# Designing a minibinder for the RNA polymerase subunit Rpo11

The target is Rpo11, a subunit of DNA-directed RNA polymerase from Archaeoglobales; the sequence used may be one domain of it. Its binding site is mostly helical, with leucines and isoleucines flanked by charged, often acidic, side chains.

Target sequence: MEVKIIEYEKDYIRLKIKGEDHTLLNLLQHNLLEDESVVIAKYDIPHPLIDEAELIVRTNGEDPIAVIKRVNERIIAECDEILGSLSS

Starting minibinder, 81 residues: ELIMEWLSIRRRALRIRRLMMRAVKEAGETFESDEAMKESLVEYLRKRGLSEERLTLARFAWDIGKAFEAELAAEEEAENQ

Co-folded model of the target and the binder:
């Protein structure tokens, strides 16, 4: 998995992501749209046979990287809660 | 940094899927499709009191785990020459 920053501004980021598919990107988009700071979140895989995707996040002024990290940490914590439930 | 977090999510999703599948095996149930199994296990989790938010995550984790399992299987096939 490789990640490149294509555009990065105060309230906007465009990432190129190699090595991911619709499954993880769908989850990420879903959770980003639930965040209060996120105005736009979407992903696209313009060439389905090529393993490259783009992720776009526009915020209400908060650093997009900080928002993505916060969302990632929330997803991880929630996964750990499910894992705890299944292990008991 | 982001990469490590996303890889960590994939590993957790795979483990969630594997634990869900173990519960089905222990109950002795079989299903006609992966989707039928997913929805049965989500319903099982609902009956155990998981919120709709957690059930939504479990559905995503199932799909992510399935894709990751297929990737691992493809790597084993390539190694067998």
């Amino acid at each position: 998995m490789e990640v490149k920053i294509i555009e990065y501004e105060k309230d906007y980021i465009r990432l190129k992501i190699k090595g991911e598919d619709h499954t993880l990107l769908n989850l990420l988009q879903h959770n980003l749209l639930e965040d209060e700071s996120v105005v736009i979140a979407k992903y696209d895989i313009p060439h389905p046979l090529i393993d490259e995707a783009e992720l776009i996040v526009r915020t209400n002024g908060e650093d997009p990287i900080a928002v993505i990290k916060r969302v990632n940490e929330r997803i991880i914590a929630e996964c750990d809660e499910i894992l705890g439930s299944l292990s008991s | 940094e982001l990469i490590m977090e996303w890889l960590s999510i994939r590993r957790r999703a795979l483990r969630i899927r594997r634990l869900m599948m173990r519960a089905v095996k222990e109950a002795g149930e079989t299903f006609e499709s992966d989707e039928a199994m997913k929805e049965s296990l989500v319903e099982y989790l609902r009956k155990r009191g998981l919120s709709e938010e957690r059930l939504t995550l479990a559905r995503f984790a199932w799909d992510i785990g399935k894709a990751f399992e297929a990737e691992l299987a493809a790597e084993e096939e390539a190694e067998n020459q």

All structures and effects on binding come from a structure prediction model, so they are presumably sensible estimates, but none has been measured. Each candidate makes one substitution in the best design so far, and only improvements are carried forward.

## I64F

Q: Ile64, in the binder's third helix, rests against target Thr23, Leu24 and Leu27. What does phenylalanine do here?

A: Predicted binding is greatly reduced. Phe64 keeps only Thr23, and binder Ile9 and Phe60 lose target Leu24 and His30, respectively. The ring probably fits poorly where the branched side chain sat.

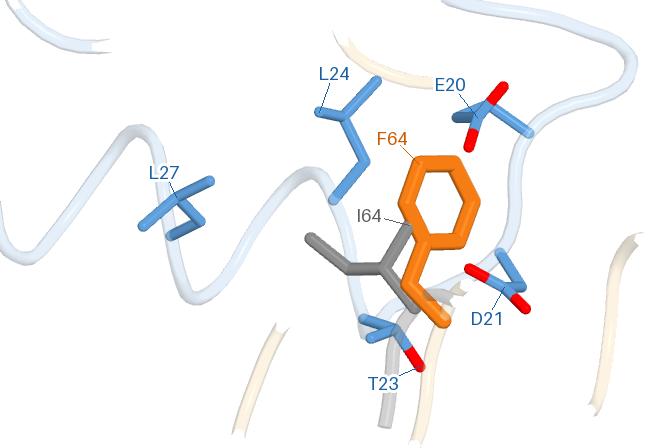
I64F near target Thr23, Leu24 and Leu27, with the old side chain gray, the new one orange and target residues blue. Only one of the repeated predictions is pictured each time, with dashes for its possible hydrogen bonds; only those that persist from model to model count as bonds in the text.

## E5M

Q: Glu5, in the binder's first helix, hydrogen-bonds to target Asn72 but lies near the like-charged Glu73. How does methionine compare?

A: Predicted binding is essentially unchanged. Met5 touches target Lys69, Asn72, Glu73 and Ile76, so broader packing and less repulsion may just offset the lost hydrogen bond.

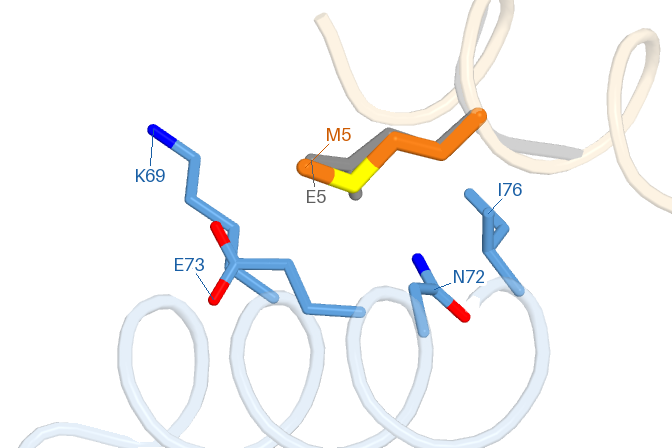
E5M beside target Lys69, Asn72, Glu73 and Ile76.

## R54L

Q: Binder Arg54, in the third helix, forms salt bridges with target Glu78 and Glu81 and touches Ile82. What follows when it becomes leucine?

A: The modelled interface improves, and R54L is carried forward. Leu54 lies against the same residues without the salt bridges. Binder Leu50 now reaches target Ile82, and binder Glu53 pairs with target Arg74. Compact nonpolar packing may be worth more here than charge pairs that compete with water.

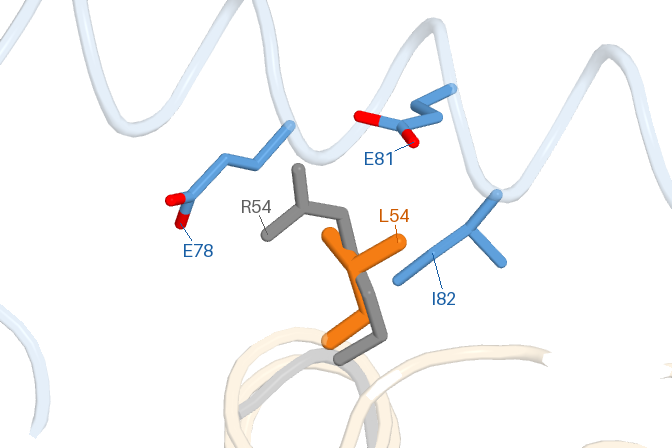
R54L with target Glu78, Glu81 and Ile82.

## R12F

Q: In the first helix, binder Arg12 stretches along target Ile76, Cys79, Asp80 and Leu83, forming a salt bridge with Asp80. How does phenylalanine fare?

A: It is predicted to destabilize the complex. The ring has the same neighbours but cannot pair with Asp80, and binder Leu19 and Met20 lose target Leu86. Arginine seems to suit this spot by supplying both packing and charge.

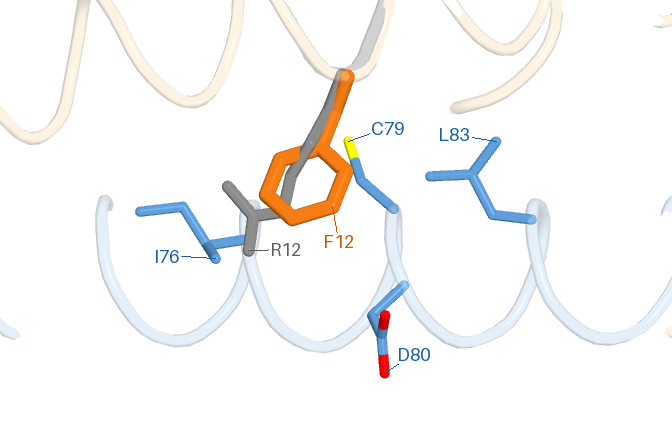
R12F against target Ile76, Cys79, Asp80 and Leu83.

## E53D

Q: Binder Glu53, in the third helix, pairs with target Arg74, touches Glu78 and lies near Glu34. What does the shorter aspartate change?

A: Predicted binding stays about the same. Asp53 makes no lasting contact with the target, so attraction and repulsion perhaps disappear together.

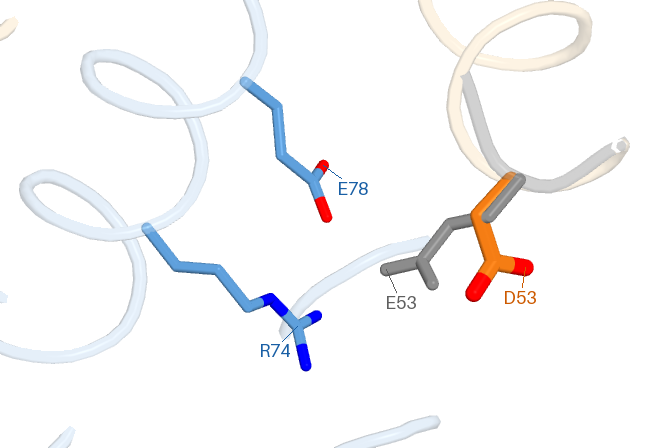
E53D near target Arg74 and Glu78.

## W6V

Q: Trp6, in the binder's first helix, nestles among target Met1, Val3, Ile17, Leu24 and Leu28 and hydrogen-bonds to Asn72. What happens with valine?

A: The modelled interface deteriorates. Val6 reaches only Met1 and Leu24 and makes no hydrogen bond. Although nonpolar, it is probably too small to fill this pocket.

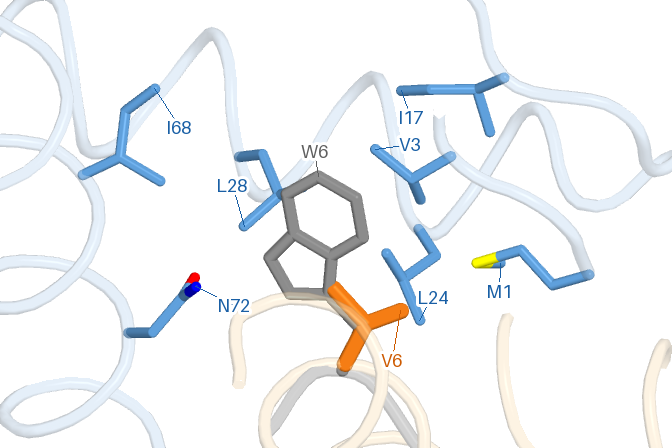
W6V among target Met1, Val3, Ile17, Leu24, Leu28 and Asn72.

## R10K

Q: Binder Arg10, in the first helix, forms a salt bridge with target Glu20 and leans on both it and Leu24. How does lysine compare?

A: Predicted binding is improved, and R10K joins R54L. Lys10 keeps the same contacts. Elsewhere, binder Ile9 trades target Leu24 for Asn72, and binder Arg48 gains a hydrogen bond to the backbone of target Ser88. These shifts do not clearly explain the gain.

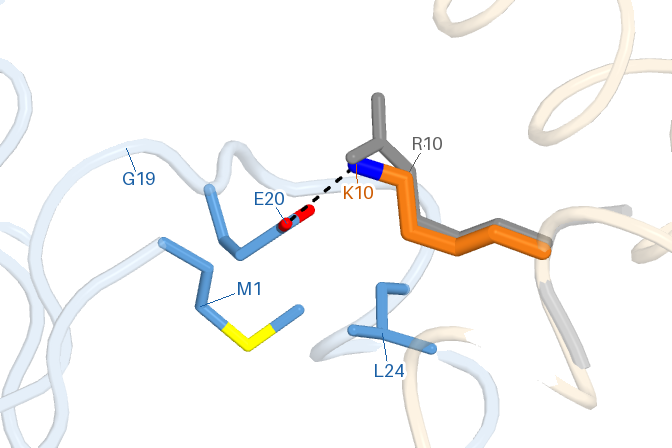
R10K beside target Glu20 and Leu24.

## E53S

Q: In the best design so far, binder Glu53 sits near the like charges of target Glu34 and Glu78. What does a small, neutral serine do?

A: The modelled interface is about as good as before. Ser53 only grazes target Arg74 and Glu78. Together with E53D, this suggests that the position contributes little on balance.

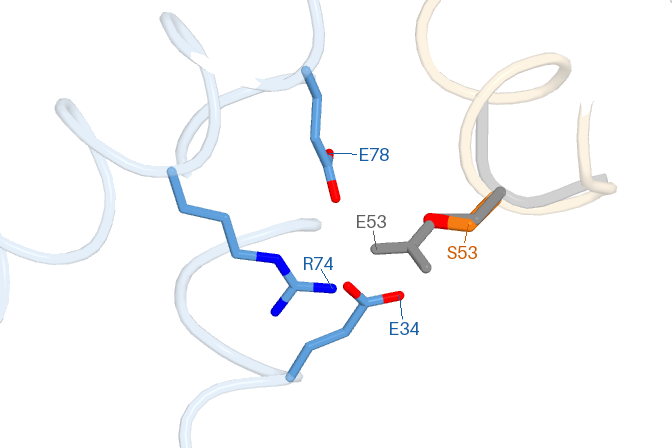
E53S near target Glu34, Arg74 and Glu78.

## F60E

Q: Phe60, in the binder's third helix, covers target Asn26, Leu27 and His30. What is the effect of glutamate?

A: Predicted binding is reduced. Glu60 retains only Leu27. It likely offers too little nonpolar surface while placing a charge beside a leucine.

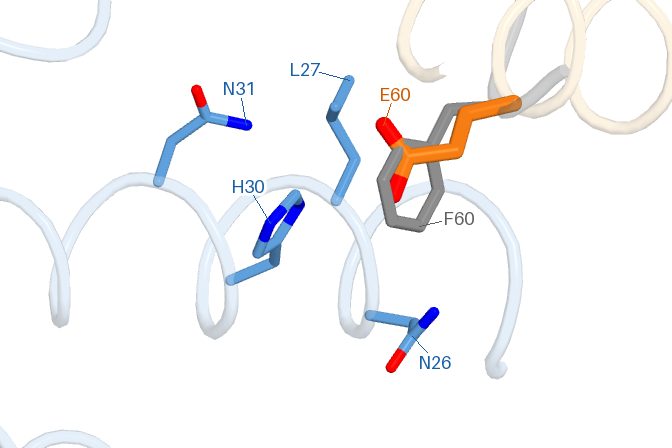
F60E with target Asn26, Leu27 and His30.

## L45I

Q: Binder Leu45, in the second helix, touches target Leu86. Does its isomer isoleucine behave differently?

A: This candidate leaves predicted binding about level. Ile45 still meets Leu86, which apparently accepts either branching pattern.

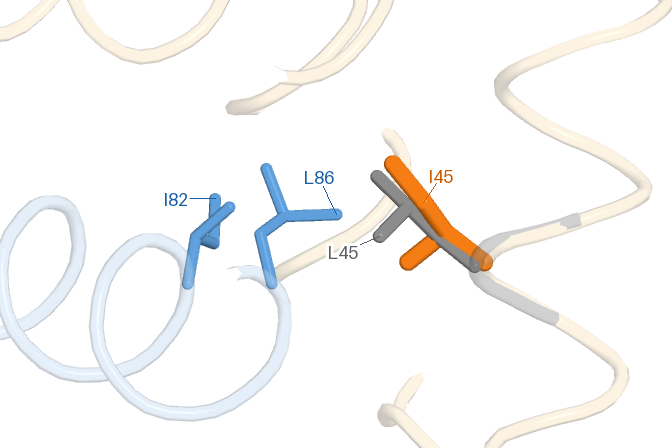
L45I near target Ile82 and Leu86.

## R48T

Q: From the second helix, binder Arg48 hydrogen-bonds to the backbone of target Ser85 and Ser88, and to the Ser88 side chain. How does threonine fare?

A: There is no appreciable change in predicted binding. Thr48 loses these bonds and merely brushes Ser85. Hydrogen bonds at the end of the target chain may add little because water readily replaces them.

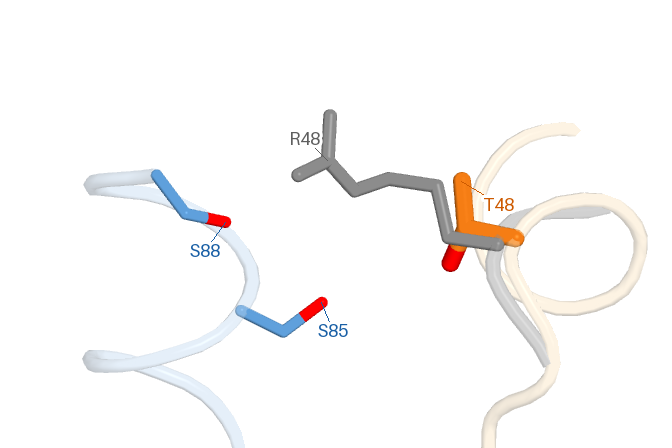
R48T beside target Ser85 and Ser88.

## W6Q

Q: Binder Trp6 combines packing in the target's nonpolar pocket with a hydrogen bond to target Asn72. What does glutamine do in its place?

A: It is predicted to destabilize the complex severely. Gln6 keeps the hydrogen bond but packs against only Met1 and Leu24, as valine did. The ring's bulk therefore seems to be what matters, and a polar amide in this pocket probably adds a further penalty.

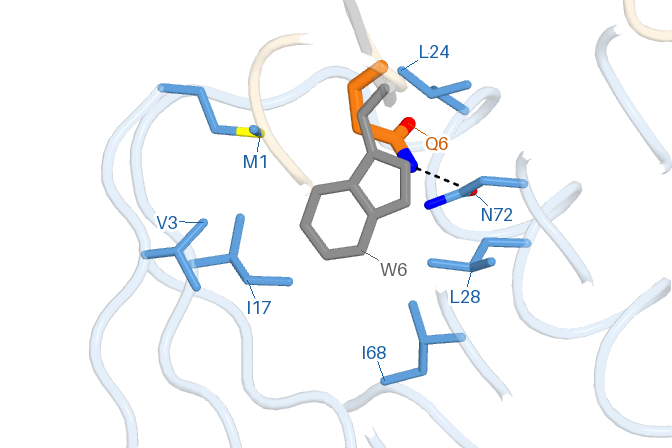
W6Q among target Met1, Val3, Ile17, Leu24, Leu28 and Asn72.

## R12P

Q: Binder Arg12 pairs with target Asp80 and lies along Ile76, Cys79 and Leu83. What happens with proline?

A: The modelled interface deteriorates sharply. Pro12 touches only Cys79, and binder Lys10 stops packing against target Glu20 and Leu24. Proline lacks a backbone amide hydrogen, so it probably disturbs the first helix as well as removing the salt bridge.

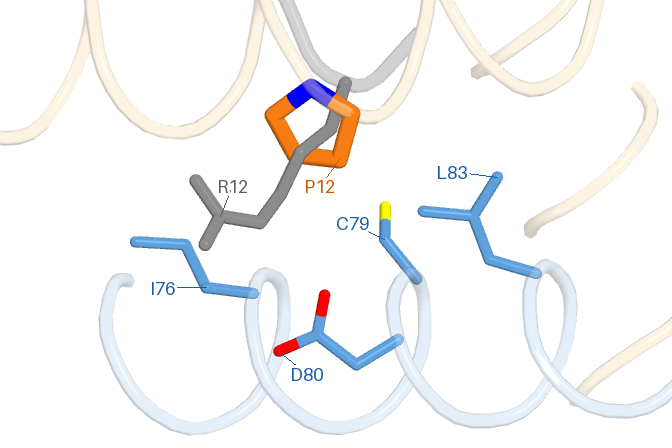
R12P against target Ile76, Cys79, Asp80 and Leu83.

## L7R

Q: Leu7, in the binder's first helix, rests on target Met1. How does arginine compare?

A: Predicted binding is effectively unchanged. Arg7 hardly reaches Met1, suggesting that this contact is peripheral.

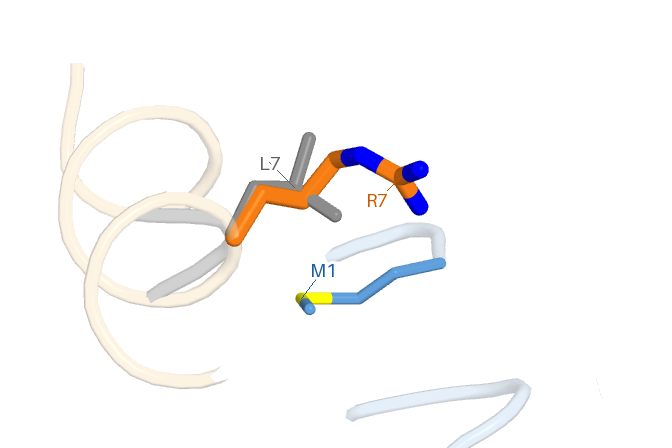
L7R beside target Met1.

## I16V

Q: Binder Ile16, in the first helix, contacts target Cys79, Ile82 and Leu83. What follows from shortening it to valine?

A: The modelled interface holds about steady. Val16 loses Cys79 but keeps Ile82 and Leu83, which seems to be enough nonpolar contact.

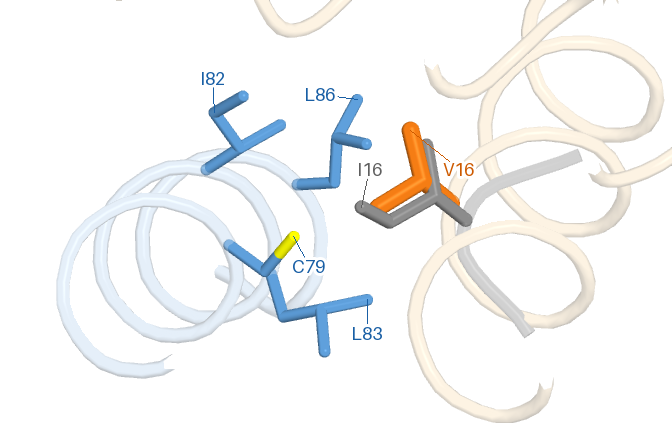
I16V with target Cys79, Ile82, Leu83 and Leu86.

## A58E

Q: Ala58, in the binder's third helix, makes only glancing contact with target Ile82. What does glutamate do there?

A: Predicted binding is reduced. Glu58 also just skims Ile82, while binder Leu45 loses target Leu86 and binder Thr56 gains target His30. A larger, charged side chain may unsettle nearby packing, though the contacts give no firm explanation.

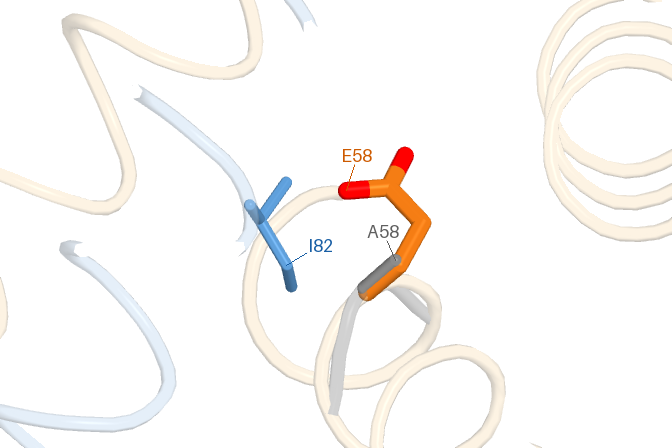
A58E near target Ile82.

## E1K

Q: Glu1, in the loop that starts the binder, now only brushes target Lys69. What does reversing its charge with lysine do?

A: Predicted binding remains much the same. Lys1 makes equally faint contact, probably because the chain end is mobile.

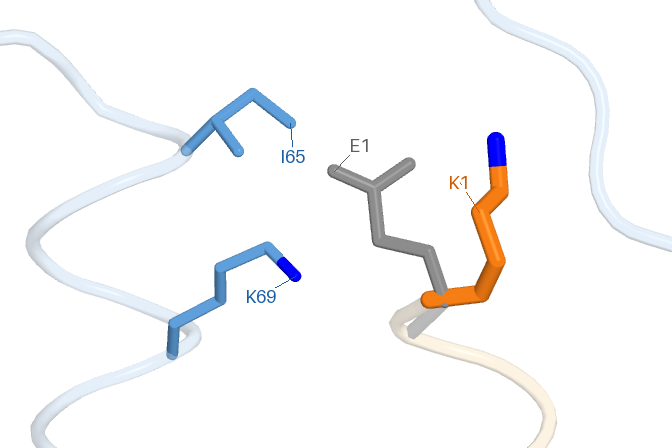
E1K near target Ile65 and Lys69.

## A23I

Q: Binder Ala23, in the first helix, has no consistent contact with the target. How does isoleucine fare?

A: It is predicted to stabilize the complex, and A23I is carried forward. Ile23 itself only grazes target Leu86, but binder Ile16, Leu41 and Tyr44 now pack against that leucine, while binder Met20 lets go. The benefit may be indirect, with the added bulk organizing a nonpolar cluster around Leu86.

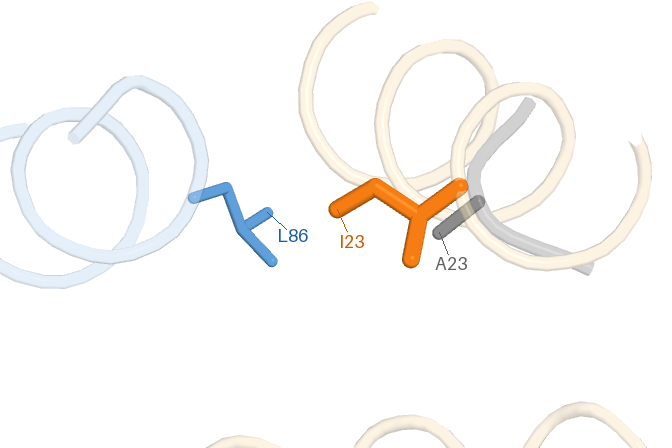
A23I beside target Leu86.

## I3R

Q: Ile3, early in the binder's first helix, touches target Val3. What happens with arginine?

A: The modelled interface neither improves nor deteriorates appreciably. Arg3 lies against target Met1 instead, and binder Trp6 adds target Leu55. Arginine's long aliphatic stem may supply comparable packing.

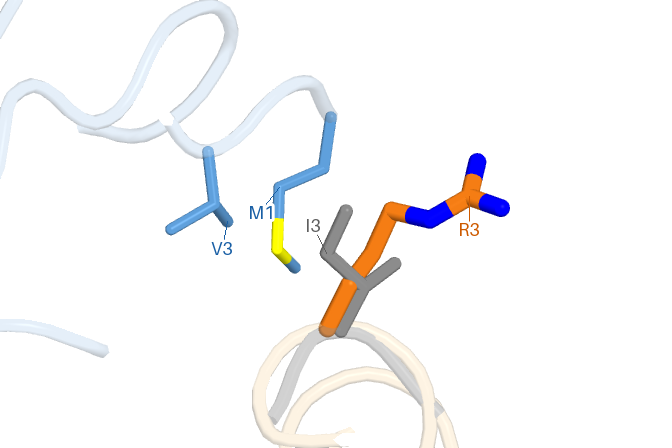
I3R with target Met1 and Val3.

## R54L, R10K and A23I together

The best design overall carries these three substitutions. Its predicted binding is greatly improved over the start, and its interface is modelled with confidence.

Final sequence: ELIMEWLSIKRRALRIRRLMMRIVKEAGETFESDEAMKESLVEYLRKRGLSEELLTLARFAWDIGKAFEAELAAEEEAENQ

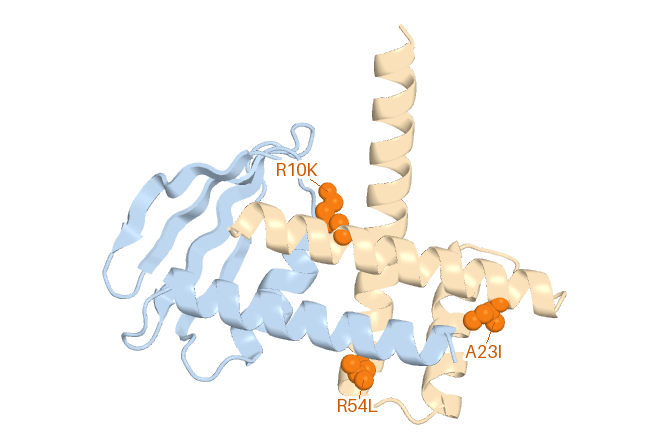
The final complex, with the target pale blue, the binder pale orange and the R10K, A23I and R54L side chains as orange spheres.

## What this target wants from a binder

The predictions favor well-fitted nonpolar side chains at the core. Binder Trp6 fills the pocket around target Ile17, Leu24 and Leu28, binder Phe60 covers target Leu27 and His30, and the branched binder Ile64 sits against target Leu24 and Leu27. Along the target's last helix, they favor leucine at binder position 54 and isoleucine at 23, the latter apparently supporting the packing around target Leu86.

Positive charge is favored where the side chain also packs: binder Arg12 at target Asp80, and binder Lys10, in preference to arginine, at target Glu20. Other polar contacts, such as those of binder Arg48 and Arg54, appear dispensable. Binder positions 1, 3, 5, 7, 48 and 53 tolerate the substitutions tried, and 16 and 45 accept similar aliphatic residues.

The predictions argue against a small or polar residue at binder position 6, phenylalanine at 12 or 64, glutamate at 58 or 60, and proline within the helix at 12.